# A minibinder against a Paenibacillus DNA-entry nuclease

Target, a DNA-entry nuclease from an unclassified Paenibacillus, possibly a single domain: MPAVEEAPIEYDKWGRMKYHPDYHFNHKKPYSLKECAYIVQNYRRGDVKNLAFLVGRTEHCLRSKVDYFRKTGKFDQLMKMDIGDWEPIEYEIS

Starting binder, 83 residues: SMSFEELLEKLYDAAEEFVEKGSTDEEKREELIKMAEELAEMSKIMKQLARYLKVVAKLFERGESKPAFFIVRHIYEKVKKKQ

In silico complex, binder last:
């Protein structure tokens, strides 16, 4: 069976992958409170690319979301939130 | 969590019992509904795993081994510890 040509992967001016349906399968889906806390609690310099792929969202969206939490004073609250053992694989179940 | 094979065995046994006995009492119907709910939950997990497998395969294909291993390790360790 011949290979289907995939959509091209595009990068922004910082070299971050732009939205691509094969990678960012949670794009434009709402952020739950548990997901927000998970992102903040696992947000590390040098690892944002990895976290972005794990949560199925673009790195740009993650960085923007965390910046918003810092500017609105929600970062510390989310960092301390008890989300048990919730993980991104559970997103569509909860 | 219940494995897919274990769930299928339970479903087969229940179906076989209904054929043999013709029983349709409420307790048996409730059991079937519970099994359907468990299957639906497993389906959501399997759909997510399939999405992750596709992403990991594409990341390896592009030489992005660090994010690919990050995903694999994180998921496997979580699932293995839950067993």
């Amino acid at each position: 069976m011949p290979a289907v040509e995939e959509a091209p992967i595009e990068y922004d001016k910082w070299g971050r992958m732009k939205y691509h349906p094969d990678y960012h399968f949670n794009h434009k889906k709402p952020y739950s409170l548990k997901e927000c806390a998970y992102i903040v609690q696992n947000y590390r310099r040098g690892d944002v690319k990895n976290l972005a792929f794990l949560v199925g969202r673009t790195e740009h969206c993650l960085r923007s979301k965390v910046d918003y939490f810092r500017k609105t004073g929600k970062f510390d609250q989310l960092m301390k939130m008890d989300i048990g053992d919730w993980e991104p694989i559970e997103y569509e179940i909860s | 969590s219940m494995s897919f094979e274990e769930l299928l065995e339970k479903l087969y046994d229940a179906a076989e019992e209904f054929v043999e006995k013709g029983s349709t009492d409420e307790e048996k119907r409730e059991e079937l509904i519970k099994m359907a709910e468990e299957l639906a939950e497993m389906s959501k997990i399997m759909k997510q795993l399939a999405r992750y497998l596709k992403v990991v395969a594409k990341l390896f294909e592009r030489g992005e081994s660090k994010p690919a291993f990050f995903i694999v390790r994180h998921i496997y360790e979580k699932v293995k510890k839950k067993q």

The site combined helical target residues, notably F53 and L54, with loops bearing Y23, F25 and I89. Charged residues, including E6, D22, K49 and E87, accompanied these nonpolar surfaces. The binder engaged them with helices 3 and 4.

All structures and binding outcomes here were computed, and none was tested by experiment. Each step made replacements in the binder and was compared with the reference, the best design up to that point.

## Helix 3 and the preceding loop

Step 1 combined L49E and K58E and gave a far poorer predicted binder, with no reliable pose. Binder L49 had lacked a steady contact, but K58 had formed salt bridges with target E6 and D22 and lain against Y23. Glutamate would probably be repelled by those acids, although L49E may have contributed.

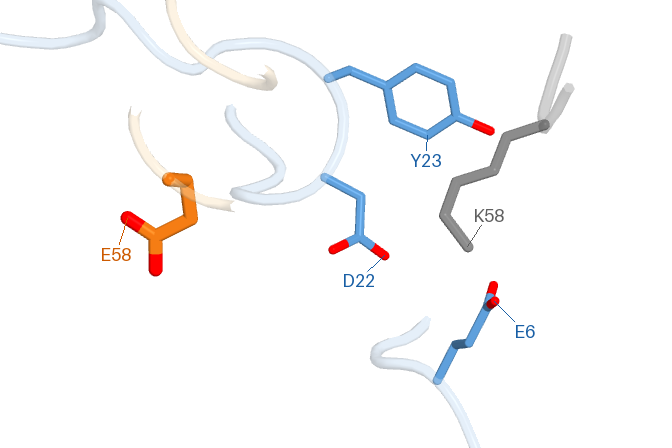
K58E near target E6, D22 and Y23, with the variant laid onto the earlier pose (old side chain gray, new orange, target blue). Dashes in these pictures mark polar contacts in a single prediction; the text follows the consensus of the predictions, so the two can differ.

In step 2, K44R with R62I ranked better and became the reference. In the loop, R44 made a salt bridge to target E90, where lysine had held no steady contact. On helix 3, I62 gave up arginine's hydrogen bond to target Y11, kept I9 and added Y23, nonpolar partners suited to isoleucine. Either change could explain the gain.

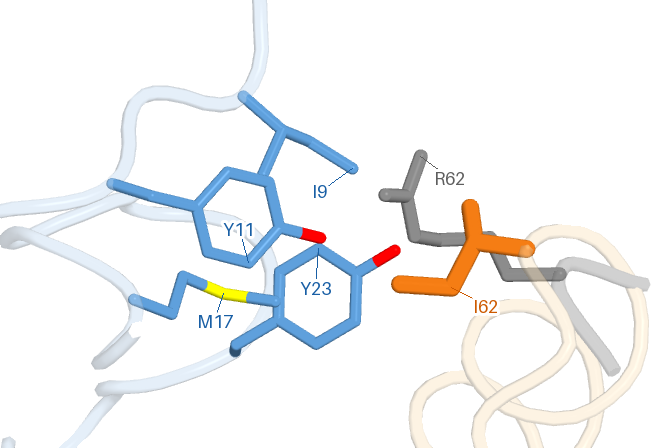
R62I with target I9, Y11, M17 and Y23.

## The edges of the interface

D13E and K82A, in step 3, left the ranking about level and were not kept. Position 13, on helix 1, engaged the target with neither side chain. On helix 4, alanine lost lysine's salt bridge and only grazed target E92, so that ion pair appeared dispensable.

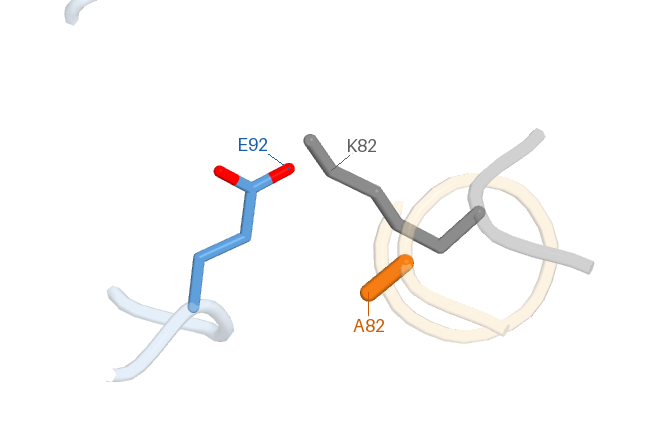
K82A beside target E92.

With Q48M and F70L, step 4 greatly underperformed in silico. No dependable pose emerged. Binder Q48 had hydrogen-bonded to the backbone of target E90, which methionine's side chain could not reproduce, and F70 had rested on target N50 and L54. The cost could not be divided between them.

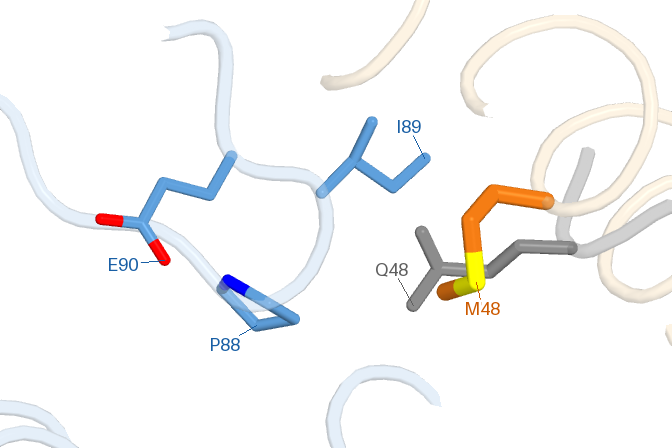
Q48M with target P88, I89 and E90.

Step 5 introduced R51V and H74I and ranked about the same, leaving the reference in place. Binder V51 still touched target F25 and removed a positive charge near K29. I74 retained target L54 and I89 but lost histidine's hydrogen bond to E87. Both changes may have been minor, or they may have cancelled.

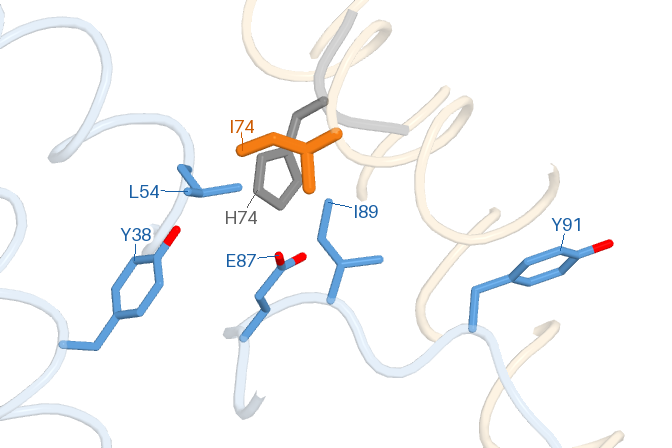
H74I among target Y38, L54, E87, I89 and Y91.

## Around target Y23 and Y91

The variant from step 6, K58I with I62W, was expected to be a much weaker binder. It had no trustworthy pose. Isoleucine could not replace the binder's salt bridges to target E6 and D22, and tryptophan may have been too bulky for the space by target I9 and Y23.

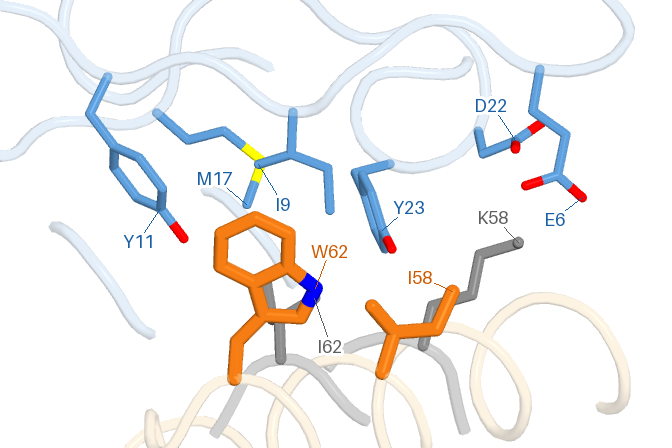
K58I and I62W with target E6, I9, Y11, D22 and Y23.

Step 7 paired K58M with F70Y and ranked worse. The pose shifted: binder M58 lay against target M17, Y23 and F53, without the salt bridges, while Y70 kept L54 and exchanged N50 for I89. Binder R44 and Q48 found new hydrogen bonds around target E92, but V55 left Y23. The lysine's charge may have helped locate helix 3.

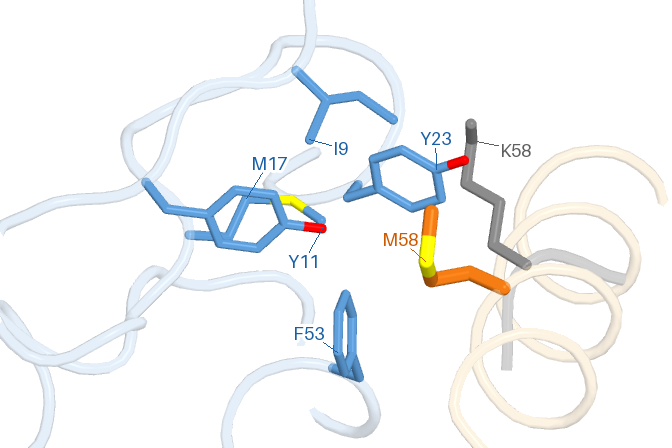
K58M with target M17, Y23 and F53, the old binder laid onto the new pose.

Step 8, M46Q with K66I, produced a far better predicted binder, which became the reference. Loop residue M46 had made no steady contact, whereas glutamine lay against target Y91 and E92 and hydrogen-bonded to the E92 backbone. Position 66 only brushed target N50 before and after, and binder I45 lost Y91. The amide's new bond was the likeliest explanation, though it was not isolated.

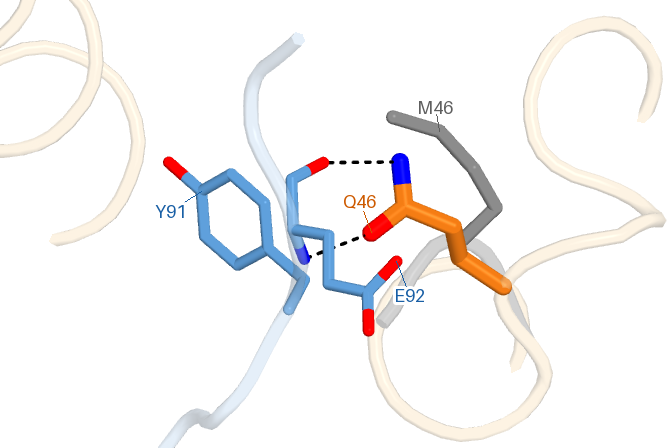
M46Q with target Y91 and E92.

## Helix 4 and its neighbours

L49W and H74F ranked far worse in step 9. Binder L49 had by now settled against target Y91, a contact tryptophan did not keep. F74 still met target L54 and E87, but traded I89 for P88 and could not hydrogen-bond to E87. Binder Q46 also lost its backbone bond, and I75 left target I89. Larger rings may have disturbed the fit along this loop.

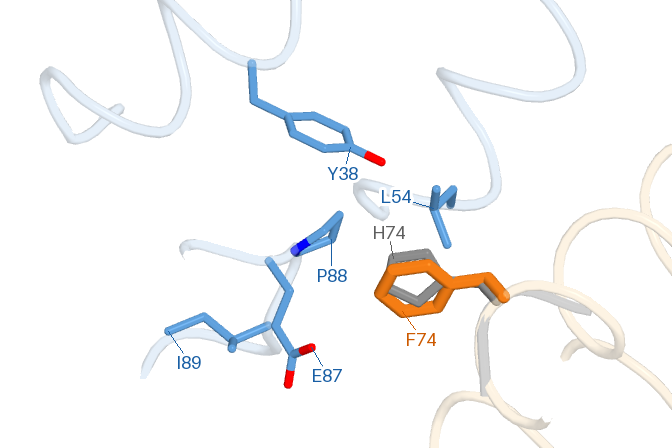
H74F with target Y38, L54, E87, P88 and I89.

Step 10 brought P67F and K82I, and the design underperformed heavily in silico. The binder's compact proline had sat against target K49 and F53; phenylalanine met N50 and L54 in a shifted pose. I82 lost lysine's contact with target I93, and binder K58 lost its bridge to E6. The bulk at 67 plausibly displaced the binder.

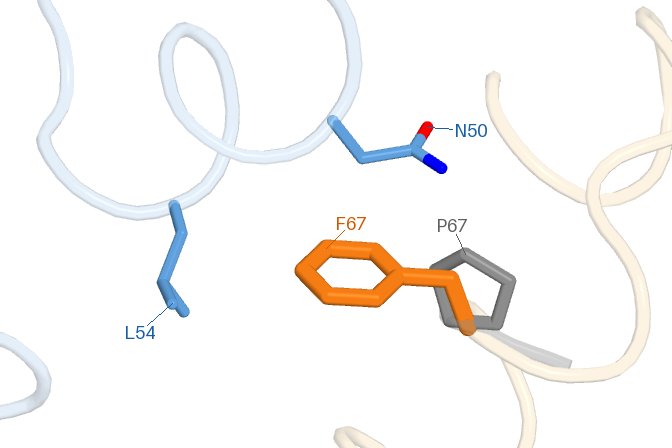
P67F with target N50 and L54, the old binder laid onto the new pose.

In step 11, I45E, F70Y and K82A together outperformed the reference in silico and were carried forward. Binder position 45 still had no steady partner, Y70 covered target N50 and L54 as phenylalanine had, and A82 retained target I93. These unchanged contacts did not explain the improvement.

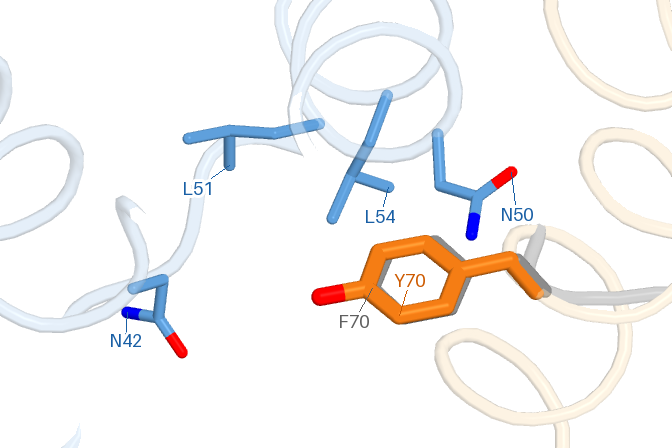
F70Y with target N42, N50, L51 and L54.

## The middle of helix 3

A poorer predicted binder came from L49Y, V55L and K58M in step 12. Binder Y49 added target I89 to Y91, while L55 kept Y23 but lost F25. M58 stayed against target D22 and Y23 without forming salt bridges, and binder K78 and A82 lost packing contacts. Nonpolar contact again seemed an inadequate substitute for the charge at 58.

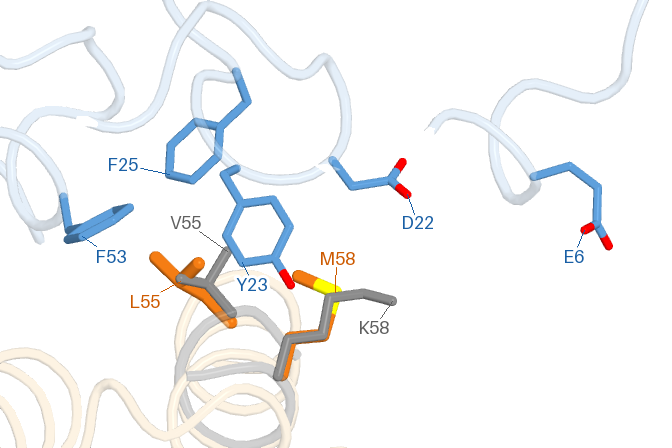
K58M and V55L with target E6, D22, Y23, F25 and F53.

Step 13 combined L59E, Y70F and V79P and ranked far worse. Binder L59 had rested on target Y23 and F53; glutamate hydrogen-bonded to Y23 but left F53. As the pose moved, F70 lost its contacts, P79 lost valine's light touch on target Y91, and Q46 lost its backbone bond. A charge among aromatic rings and a proline within helix 4 were both plausible causes.

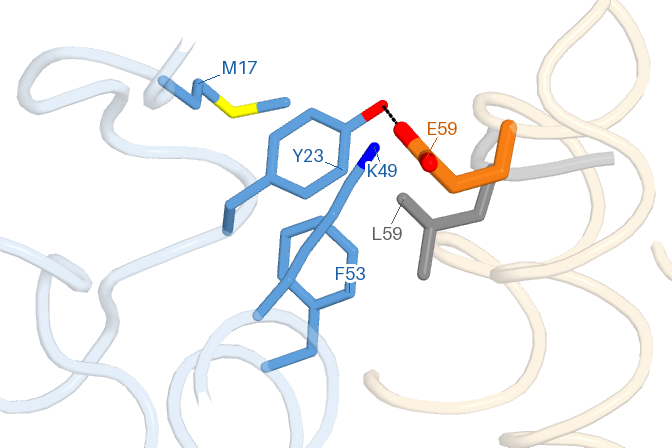
L59E with target M17, Y23, K49 and F53.

V55L, I66P and Y70F made no appreciable difference to the ranking in step 14, so the reference stood. Binder L55 kept target Y23 and F25, P66 skimmed N50, and F70 kept N50 and L54, although I71 and K78 each lost a contact. Neither isoleucine at 66 nor the hydroxyl at 70 appeared essential.

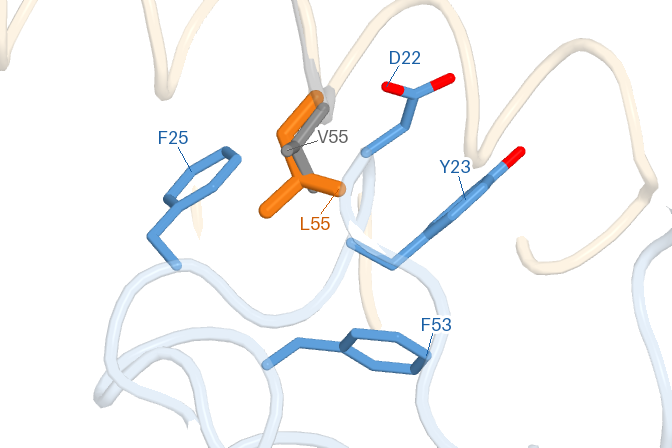
V55L with target D22, Y23, F25 and F53.

## Around target F25, F53 and L54

Step 15, I62A with Y70R, ranked roughly level with the reference and was not adopted. Binder A62 only grazed target I9, Y11 and Y23. R70 left target L54 but kept N50 and formed a salt bridge with D47. New hydrogen bonds, from the binder's K58 backbone to target Y23 and from binder E64 to Y11, may also have offset the lost packing.

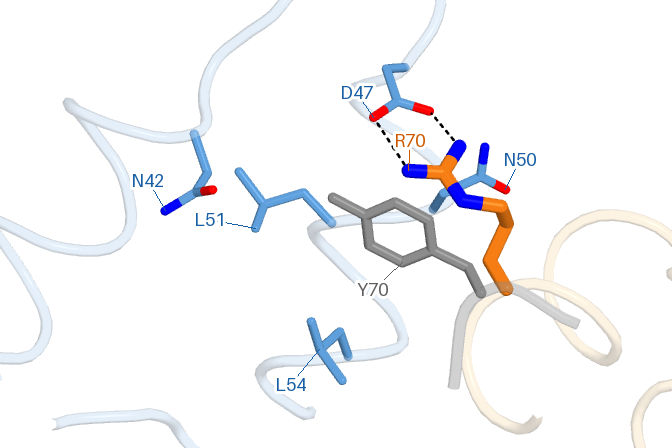
Y70R with target N42, D47, N50, L51 and L54.

With V55H and K58W, step 16 gave a design expected to bind far more weakly. Its pose could not be placed with confidence. Histidine put a polar ring where binder V55 had fitted against target Y23 and F25, and tryptophan removed the charge facing target E6 and D22. Either could have disrupted the site.

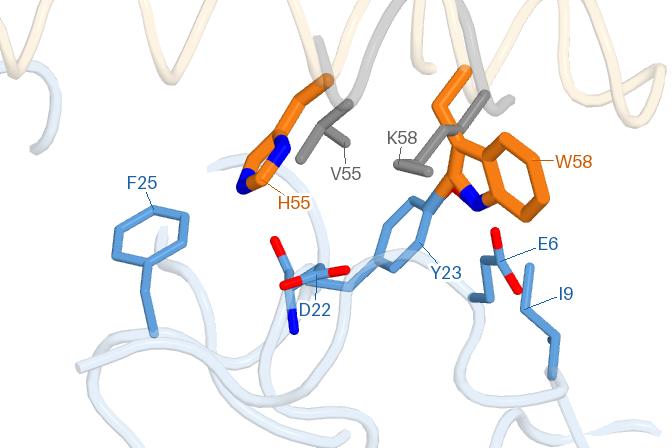
K58W and V55H with target E6, I9, D22, Y23 and F25.

Q46E and P67L, in step 17, yielded a much poorer predicted binder. Glutamate, lacking the amide's hydrogen-bond donor, lost target Y91 and the bond to the E92 backbone. Binder L67 kept target F53 but moved from K49 to N50, and binder H74 lost its bond to E87. This fitted a preference for glutamine at 46, proline at 67, or both.

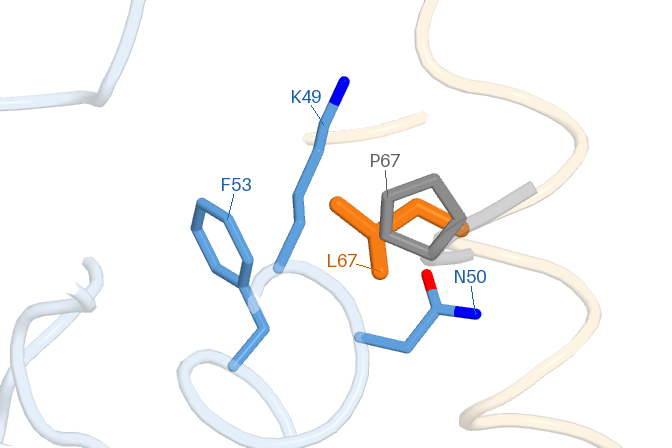
P67L with target K49, N50 and F53.

Step 18 introduced E37K and Y52W and ranked far worse. Position 37, on helix 2, had no steady target contact either way. Binder W52 kept target F25, L54 and I89 but lost tyrosine's hydrogen bond to the L54 backbone. Binder Q46 also lost its backbone bond, and Y70 left L54. The missing hydroxyl and larger ring were likely causes, although an indirect effect of E37K remained possible.

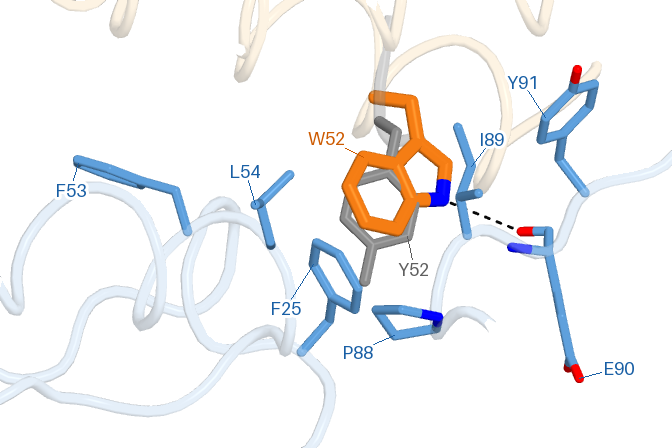
Y52W with target F25, F53, L54, I89 and Y91.

## The interface as a whole

The best design came from step 11 and carried K44R, I45E, M46Q, R62I, K66I, F70Y and K82A. It ranked far better than the start, with a confidently predicted interface.

Its sequence: SMSFEELLEKLYDAAEEFVEKGSTDEEKREELIKMAEELAEMSREQKQLARYLKVVAKLFEIGESIPAFYIVRHIYEKVKKAQ

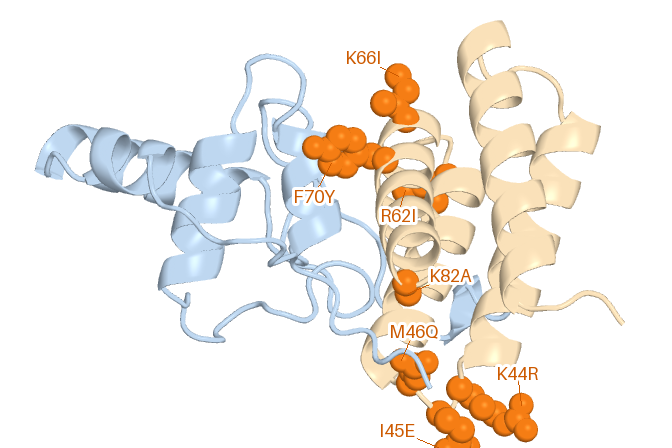
The whole final complex, target pale blue and binder pale orange, with side chains that differ from the start as orange spheres.

The predictions favored a nonpolar centre held by specific polar contacts, although replacements always came in groups, so each preference was an inference. Binder K58 supplied a positive charge for target E6 and D22, and every variant lacking it ranked lower. Y52 combined packing with a hydrogen bond to the target's L54 backbone, while Q46 offered an amide to the E92 backbone.

Moderate aliphatic side chains suited the target's rings: valine or leucine at binder position 55, leucine at 59 against Y23 and F53, and leucine at 49 against Y91. Compact P67 suited target K49 and F53. Binder I71, H74, I75 and K78 completed the helix 4 surface along target L54, E87 and I89. There was more latitude at 62 (isoleucine or alanine), 70 (tyrosine, phenylalanine or arginine), 66 and 82.

The predictions argued against removing the charge at 58, placing acids at 46 or 59, enlarging 67, or introducing bulkier rings at 49, 52, 62 or 74.